The target is a cupin type-2 domain-containing protein.

Target sequence: MDVLFTAPAIRLIAQGHGPSQCVPWHSHDNISDAFFCLSGRLRIATRAPDRIVLLDPGDSHTVPPGVAHFVSGEAGRPCEMLIVQGVGAYNYVAE

Starting nanobody, numbered sequentially along the chain: EVQLQASGGGLVQPGGSLRLSCAASGISVGTNVMSWYRQAPGKQREVVATIIVKGVQLYQDSVEGRFTISRDMAKNTVYLQMNSLKPEDTAVYFCNARRLLGESVDYWGQGTQVTVSS

Here is the predicted structure of the unmutated complex.
């Protein structure tokens, strides 16, 4: 994980997942996560609403504040992404 | 070989404008993370603006609304339009390219001086 840009209200992160790596279920109280798939296939699961979003390279998806999500490569396969986190104070709420 | 050639710095009065250019070769400005950094005397280098895939632009709070990052894919060039310049914008400005696929690698251009003074 590399943080490429930081400002009080916004972060840009480069993230890679190896086989079976994931970001466990969590949410953010005040920020959104915009995911941009760079390689592989990204799987984003959410709760309330319960949903699975699959991203191919060039696709993007934004998870709003307060929405729990789980991020992995599809089928546990490797992937790479950019994440733009913005509009508020950062926190991480483990679910 | 990756090269980044930054230009367009100078001396301007407060409230003035400058446009910086970063001509890139050996790396695409459209498919990599392109950034402008600045370093004021006695301070650490800080990122000012970044442009990523799909043309998404990110700005440091201190410059948002005054600076605009853009790119010209045909010229493989990134720009920083700086308006409403303030003395605190005085710094050496650097162009950066970050290649992400595979191993992550940074490339830096030479700095260009921007001085905002009465």

All structures and binding outcomes here are computed predictions, not measurements.

## Design 1: V53W/L58I

The starting nanobody is the first template, the best design so far. In its CDR2 loop, Val53 rests on target Phe36, and Leu58 on target Phe5, Ile10 and Leu12. Predicted binding after V53W/L58I is far weaker. No reliable pose emerges, so the cause is uncertain: tryptophan may be too bulky, or isoleucine, which branches near the backbone, may fit leucine's site poorly.

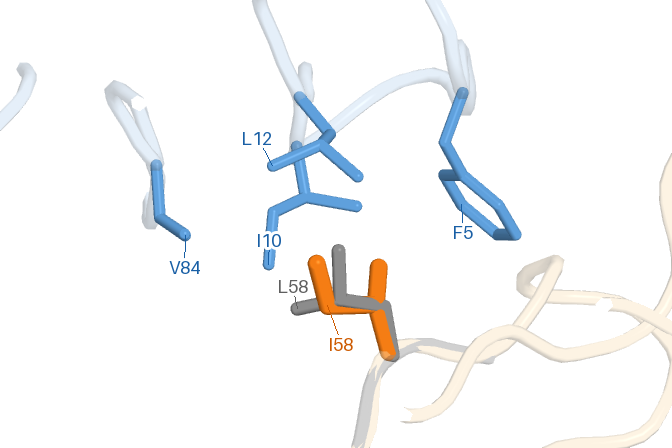
L58I overlaid on the template's pose, with the old side chain gray, the new one orange, and target Phe5, Ile10 and Leu12 blue. Throughout, dashed lines are the polar contacts of just the one model drawn; some don't hold up in repeat predictions, and the text doesn't count them.

## Design 2: K54Y/L101V

Binder Lys54 lies against target Phe36 and hydrogen-bonds to Ser60, while Leu101 in CDR3 touches target Leu38 and Glu80. When K54Y/L101V is introduced into the template, predicted binding declines sharply. The complex cannot be modelled with confidence. Tyrosine's rigid, polar-tipped ring may sit badly, or valine may fall short of leucine's partners.

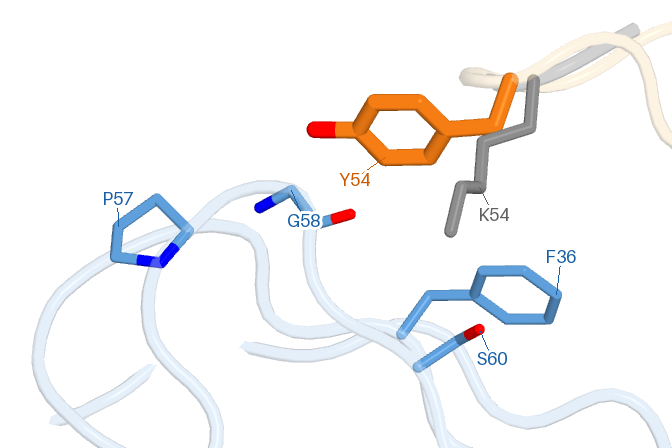
K54Y beside target Phe36, Gly58 and Ser60.

## Design 3: I52L/L58V

Binder Ile52 contacts target Leu12, Phe36 and Leu82, and binder Leu58 covers the neighboring Phe5 patch. With I52L/L58V introduced, computed affinity falls steeply, and there is no trustworthy pose. Both mutations keep hydrophobic character, which suggests that shape or reach matters at one or both sites.

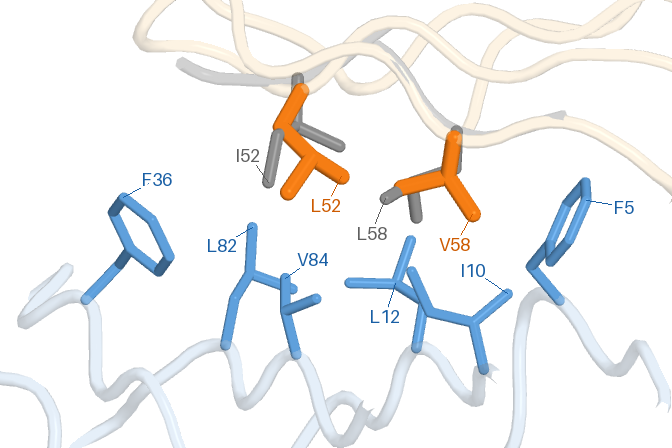
I52L/L58V overlaid on the template's pose near target Phe5, Leu12, Phe36 and Leu82.

## Design 4: T50S/G102R

Binder Thr50 sits on target Phe5, and binder Gly102 only grazes target Glu80. Judged against the template, T50S/G102R confers about the same predicted binding. Ser50 keeps the Phe5 contact, the Arg102 backbone hydrogen-bonds to Glu80, and binder Ser104 gains a hydrogen bond to target Asp2. These bonds may merely replace bonds to water. Neither mutation is kept.

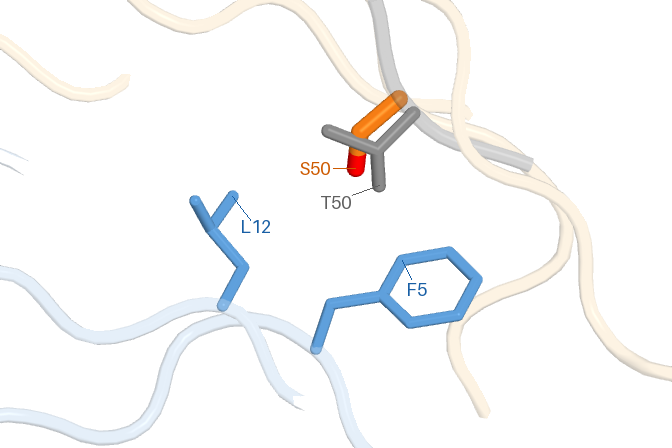
T50S beside target Phe5 and Leu12.

## Design 5: Y59R/L101F

Binder Tyr59 skims target Phe5, Ala7 and Ile10, while binder Leu101 meets target Leu38 and Glu80. According to the prediction, Y59R/L101F makes the binder little better or worse at holding the target. Arg59 stays peripheral. Phe101 reaches further, to target Ala14, Gln15 and Gly16, but binder Leu100 loses Leu38, so gains and losses may cancel. The template stands.

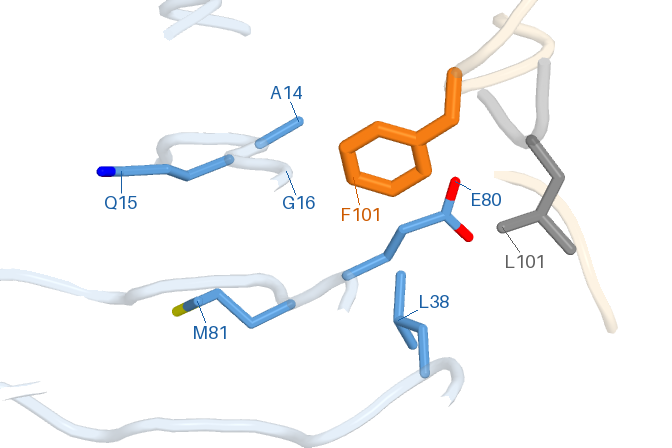
L101F near target Ala14, Gln15, Gly16, Leu38 and Glu80, with the old binder overlaid on the new pose.

## Design 6: V53M/Y59H

Binder Val53 contacts target Phe36, and binder Tyr59 lies at the rim of the Phe5 patch. In simulations of the complex, the V53M/Y59H variant is predicted to bind more favorably than the template. Met53 keeps Phe36 and extends to target Gly58, His59 just brushes Phe5, and binder Thr50 loses its Phe5 contact. Methionine's flexible reach is a plausible reason, though neither mutation is isolated. This design becomes the template.

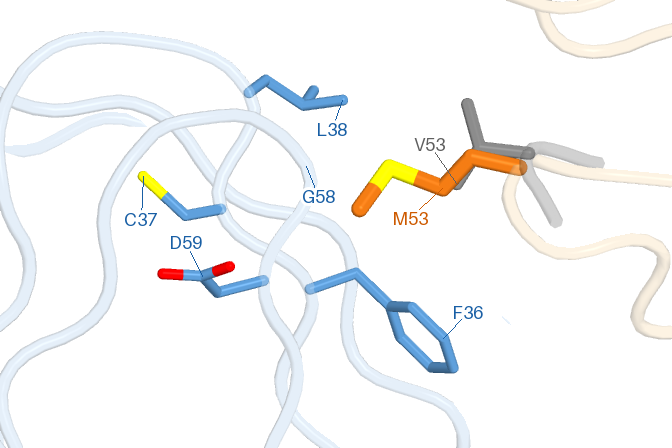
V53M beside target Phe36, Leu38 and Gly58.

## Design 7: L58I/L100K

Binder Leu58 covers target Phe5, Ile10 and Leu12, and binder Leu100 nestles among target Leu4, Ala14, Leu38 and Leu82. Modelled binding after L58I/L100K is far weaker, with no dependable pose. Burying a charge among hydrophobic residues is probably costly, but L58I also appears in design 1 and could be responsible.

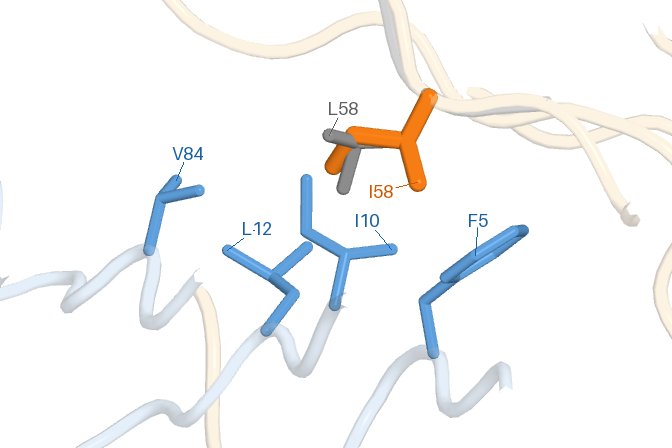
L58I overlaid on the template's pose near target Phe5, Ile10 and Leu12.

## Design 8: L100V/S104R

Binder Leu100 fills the hydrophobic site around target Leu4 and Leu82, while binder Ser104 scarcely reaches target Asp2. When L100V/S104R is introduced, predicted binding holds about steady. Val100 retains only target Leu38, whereas Arg104 forms a salt bridge with Asp2 and leans on target Ala14. The new charge pair may offset the lost packing. The template is unchanged.

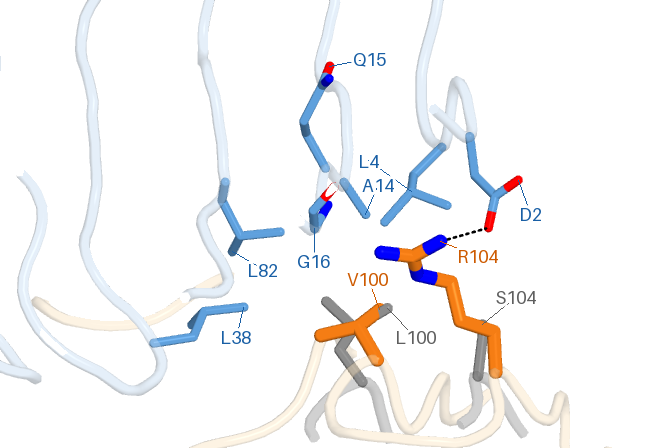
L100V/S104R beside target Asp2, Leu4, Ala14, Leu38 and Leu82.

## Design 9: R98S/S104D

Binder Arg98 forms a salt bridge with target Asp2 and lies along Leu4, and binder Ser104 grazes the same aspartate. With R98S/S104D introduced, expected affinity falls sharply. No convincing pose is found. Removing a positive charge while adding a negative one near Asp2 probably turns attraction into repulsion.

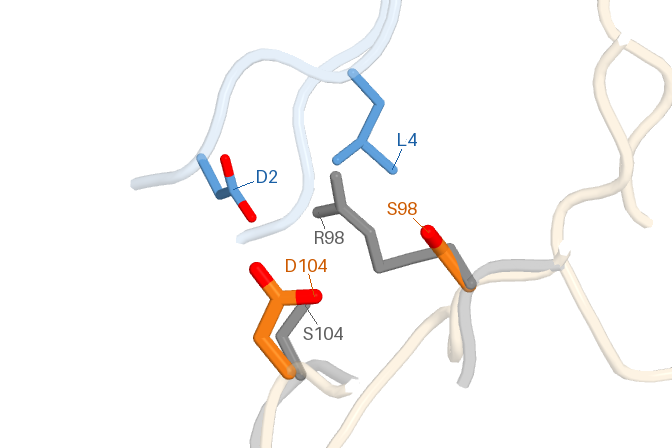
R98S/S104D overlaid on the template's pose near target Asp2 and Leu4.

## Design 10: K54T/H59E

Binder Lys54 engages target Phe36 and Ser60, and binder His59 lightly touches target Phe5. Judged against the template, K54T/H59E confers diminished predicted binding. Thr54 keeps Phe36 but lacks the Ser60 hydrogen bond, and Glu59 stays marginal. Binder Val56 loses Phe36, and binder Met53 trades target Gly58 for Leu82. Looser coverage of Phe36 may explain the decline, though the new charge could contribute.

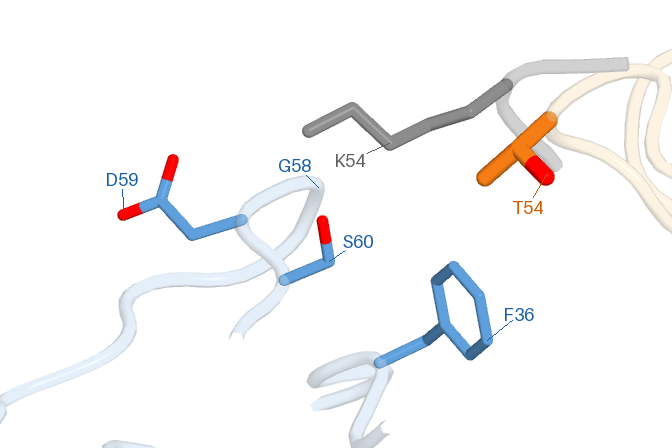
K54T beside target Phe36, Gly58 and Ser60.

## Design 11: R98Y/L100I

Binder Arg98 pairs with target Asp2 and shares target Leu4 with binder Leu100. According to the prediction, R98Y/L100I leaves the binder about as good at holding the target. Tyr98 hydrogen-bonds to Asp2 and covers target Leu4 and Ala14. Ile100 contacts target Ala14, Leu38 and Glu80, while binder Leu101 loses Leu38. A hydrogen bond plus ring packing can apparently stand in for the salt bridge. The pair is not carried forward.

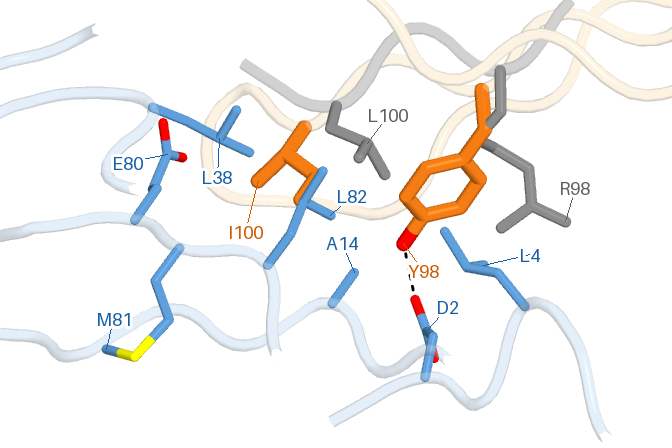
R98Y/L100I beside target Asp2, Leu4, Ala14, Leu38 and Glu80.

## Design 12: H59Y/E103R

Binder His59 brushes target Phe5, and binder Glu103 has no lasting target contact. In simulations, the H59Y/E103R variant is predicted to bind less favorably than the template. The restored Tyr59 skims target Phe5 and Ala7, Arg103 finds no steady partner, and binder Thr50 regains Phe5. These contacts do not explain the decline.

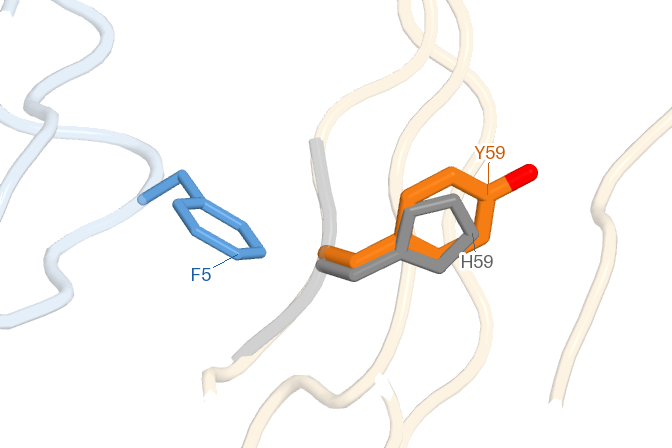
H59Y beside target Phe5.

## Design 13: V33I/V56F

Val33 in CDR1 contacts target Leu4 and Leu82, and Val56 in CDR2 contacts target Phe36. Predicted binding after V33I/V56F is far weaker. The binder cannot be placed reliably. Both replacements are larger, so crowding at either site is a reasonable guess.

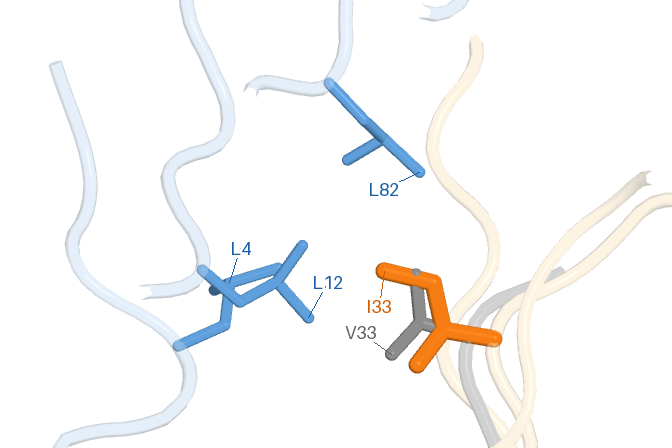
V33I beside target Leu4, Leu12 and Leu82.

## Design 14: I52T/K54F

Binder Ile52 touches target Leu12, Phe36 and Leu82, while binder Lys54 touches Phe36 and bonds to target Ser60. When I52T/K54F is introduced, predicted binding improves. Phe54 gives up the hydrogen bond but spreads over target Phe36, Leu38, Gly58 and Leu82. Thr52 keeps Leu12 and Leu82, binder Met53 leaves Phe36 and Gly58, and binder Thr50 returns to target Phe5.

A wholly nonpolar ring likely suits this hydrophobic surface, and the smaller Thr52 may make room for it. The tyrosine of design 2 carries a hydroxyl and comes with Ile52 and Val101, any of which could explain the contrast. This design becomes the template.

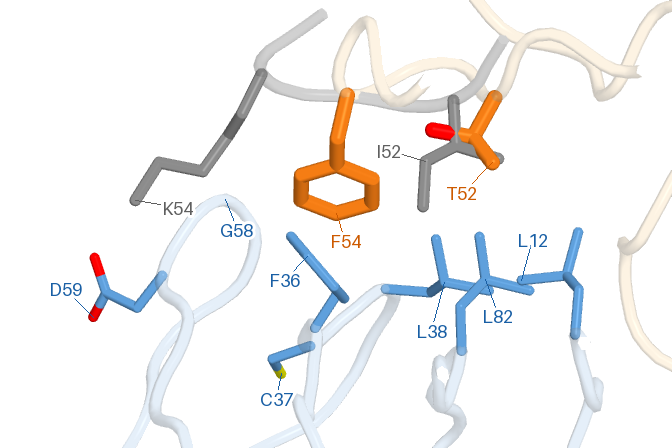
I52T/K54F beside target Leu12, Phe36, Leu38, Gly58 and Leu82.

## Design 15: T50M/L100F

Binder Thr50 rests on target Phe5, and binder Leu100 on target Leu4, Ala14, Leu38 and Leu82. With T50M/L100F introduced, computed affinity falls. Met50 adds target Leu4 and Leu12, but Phe100 misses Leu82, binder Val33 loses Leu4, and binder Gln60 loses target Ala7. The extra bulk may push neighbors off the surface.

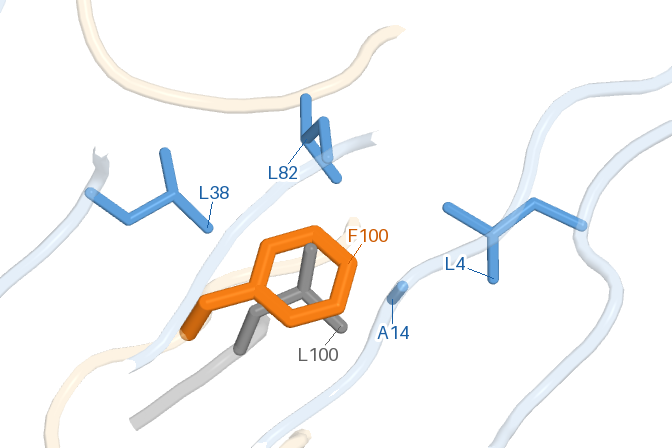
L100F beside target Leu4, Ala14, Leu38 and Leu82.

## Design 16: L100Q/G102L

Binder Leu100 occupies its hydrophobic site, and in this template the backbone of binder Gly102 hydrogen-bonds to target Glu80. Judged against the template, L100Q/G102L confers greatly diminished predicted binding. No credible pose results. A polar amide probably suits the target's leucines poorly, and leucine at 102 could also disturb the loop.

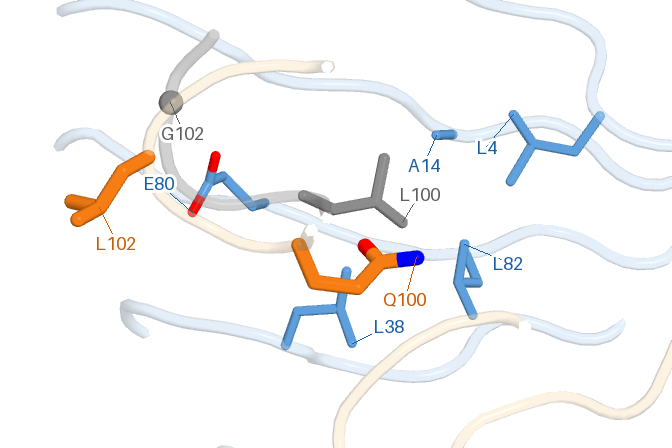
L100Q/G102L overlaid on the template's pose near target Leu4, Leu38, Glu80 and Leu82.

## Design 17: Q57T/S104R

Binder Gln57 has no steady target partner, and binder Ser104 now hydrogen-bonds to target Asp2. According to the prediction, Q57T/S104R makes the binder better at holding the target. Arg104 forms salt bridges with target Asp2 and Glu80 and rests on Ala14, while Thr57 remains unengaged. The arginine is the likelier cause, though it is not tested alone. Unlike in design 8, binder Leu100 is intact, which may let the benefit show. This design becomes the template.

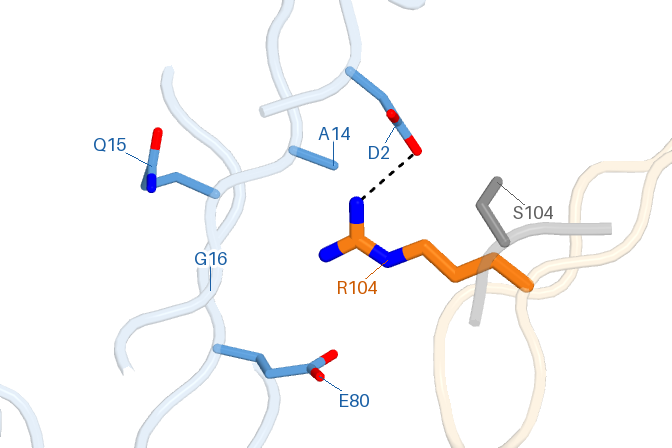
S104R beside target Asp2, Ala14 and Glu80.

## Design 18: F54L/R104W

Binder Phe54 covers the surface around target Phe36, and binder Arg104 bridges target Asp2 and Glu80. In simulations, the F54L/R104W variant is predicted to bind far less favorably than the template. Its pose is too uncertain to read. Tryptophan cannot form those salt bridges and leucine offers less surface, so either could be at fault.

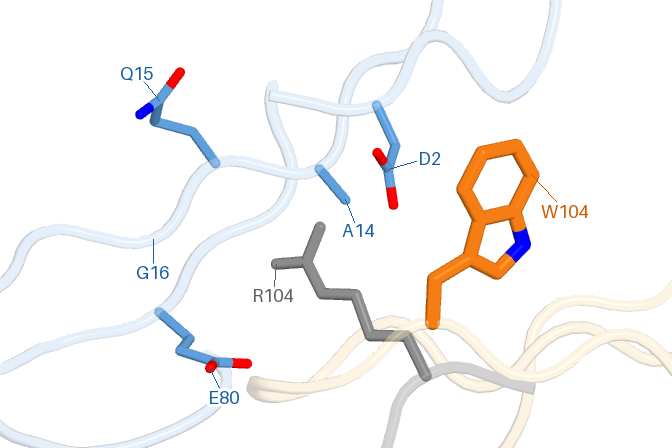
R104W overlaid on the template's pose near target Asp2, Ala14 and Glu80.

## Design 19: V56F/L58Y

Binder Val56 touches target Phe36, and binder Leu58 touches target Phe5, Ile10 and Leu12. Predicted binding after V56F/L58Y is far weaker, and no well-defined complex emerges. The rings may overfill sites suited to smaller side chains. V56F also appears in design 13, but neither mutation can be singled out.

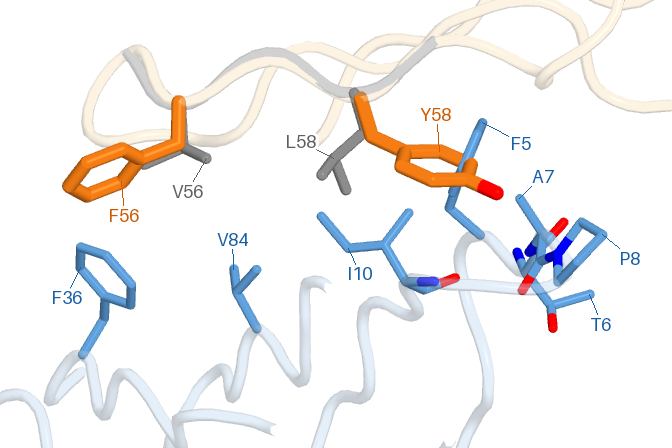
V56F/L58Y overlaid on the template's pose near target Phe5, Ile10 and Phe36.

## The best design and what the predictions favor

Design 17 is the best overall, carrying I52T/V53M/K54F/Q57T/Y59H/S104R. Its predicted binding is far better than that of the starting nanobody, and its interface is modelled with moderate confidence.

Final sequence: EVQLQASGGGLVQPGGSLRLSCAASGISVGTNVMSWYRQAPGKQREVVATITMFGVTLHQDSVEGRFTISRDMAKNTVYLQMNSLKPEDTAVYFCNARRLLGERVDYWGQGTQVTVSS

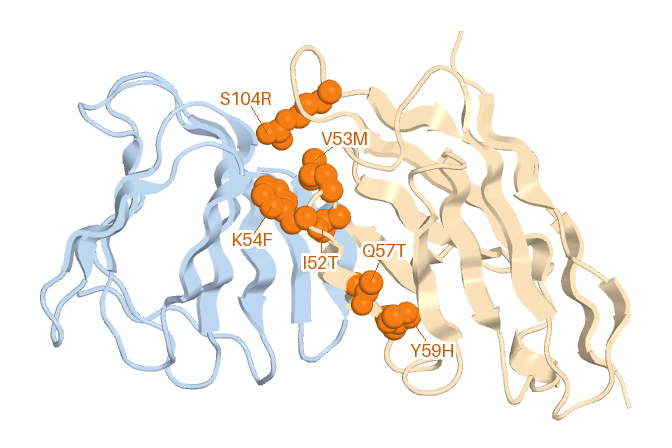
The final complex, with the target pale blue, the binder pale orange, and side chains that differ from the start as orange spheres.

The predictions favor closely fitted hydrophobic side chains across the target's strands. In CDR2, Phe54 covers target Phe36, Leu38 and Leu82, supported by the compact Thr52 and Val56 and by the flexible Met53, which ends up on Leu38 and Leu82. Binder Leu58, Thr50 and Val47 gather around target Phe5, and binder Gln60 hydrogen-bonds to the backbone of target Thr6. Binder Val33 and Leu100 cover target Leu4, with position 100 appearing to prefer a medium-sized aliphatic side chain.

At the target's acidic Asp2 and Glu80, the predictions favor arginine at binder position 104 and a long hydrogen-bond donor at 98, either arginine or tyrosine.

Because mutations come in pairs, the cautions are inferences. The predictions favor keeping binder Leu58, since every design that replaces it fares far worse. They also favor avoiding extra bulk at binder positions 33, 50 and 56, polar or aromatic side chains at 100, and negative charge beside target Asp2.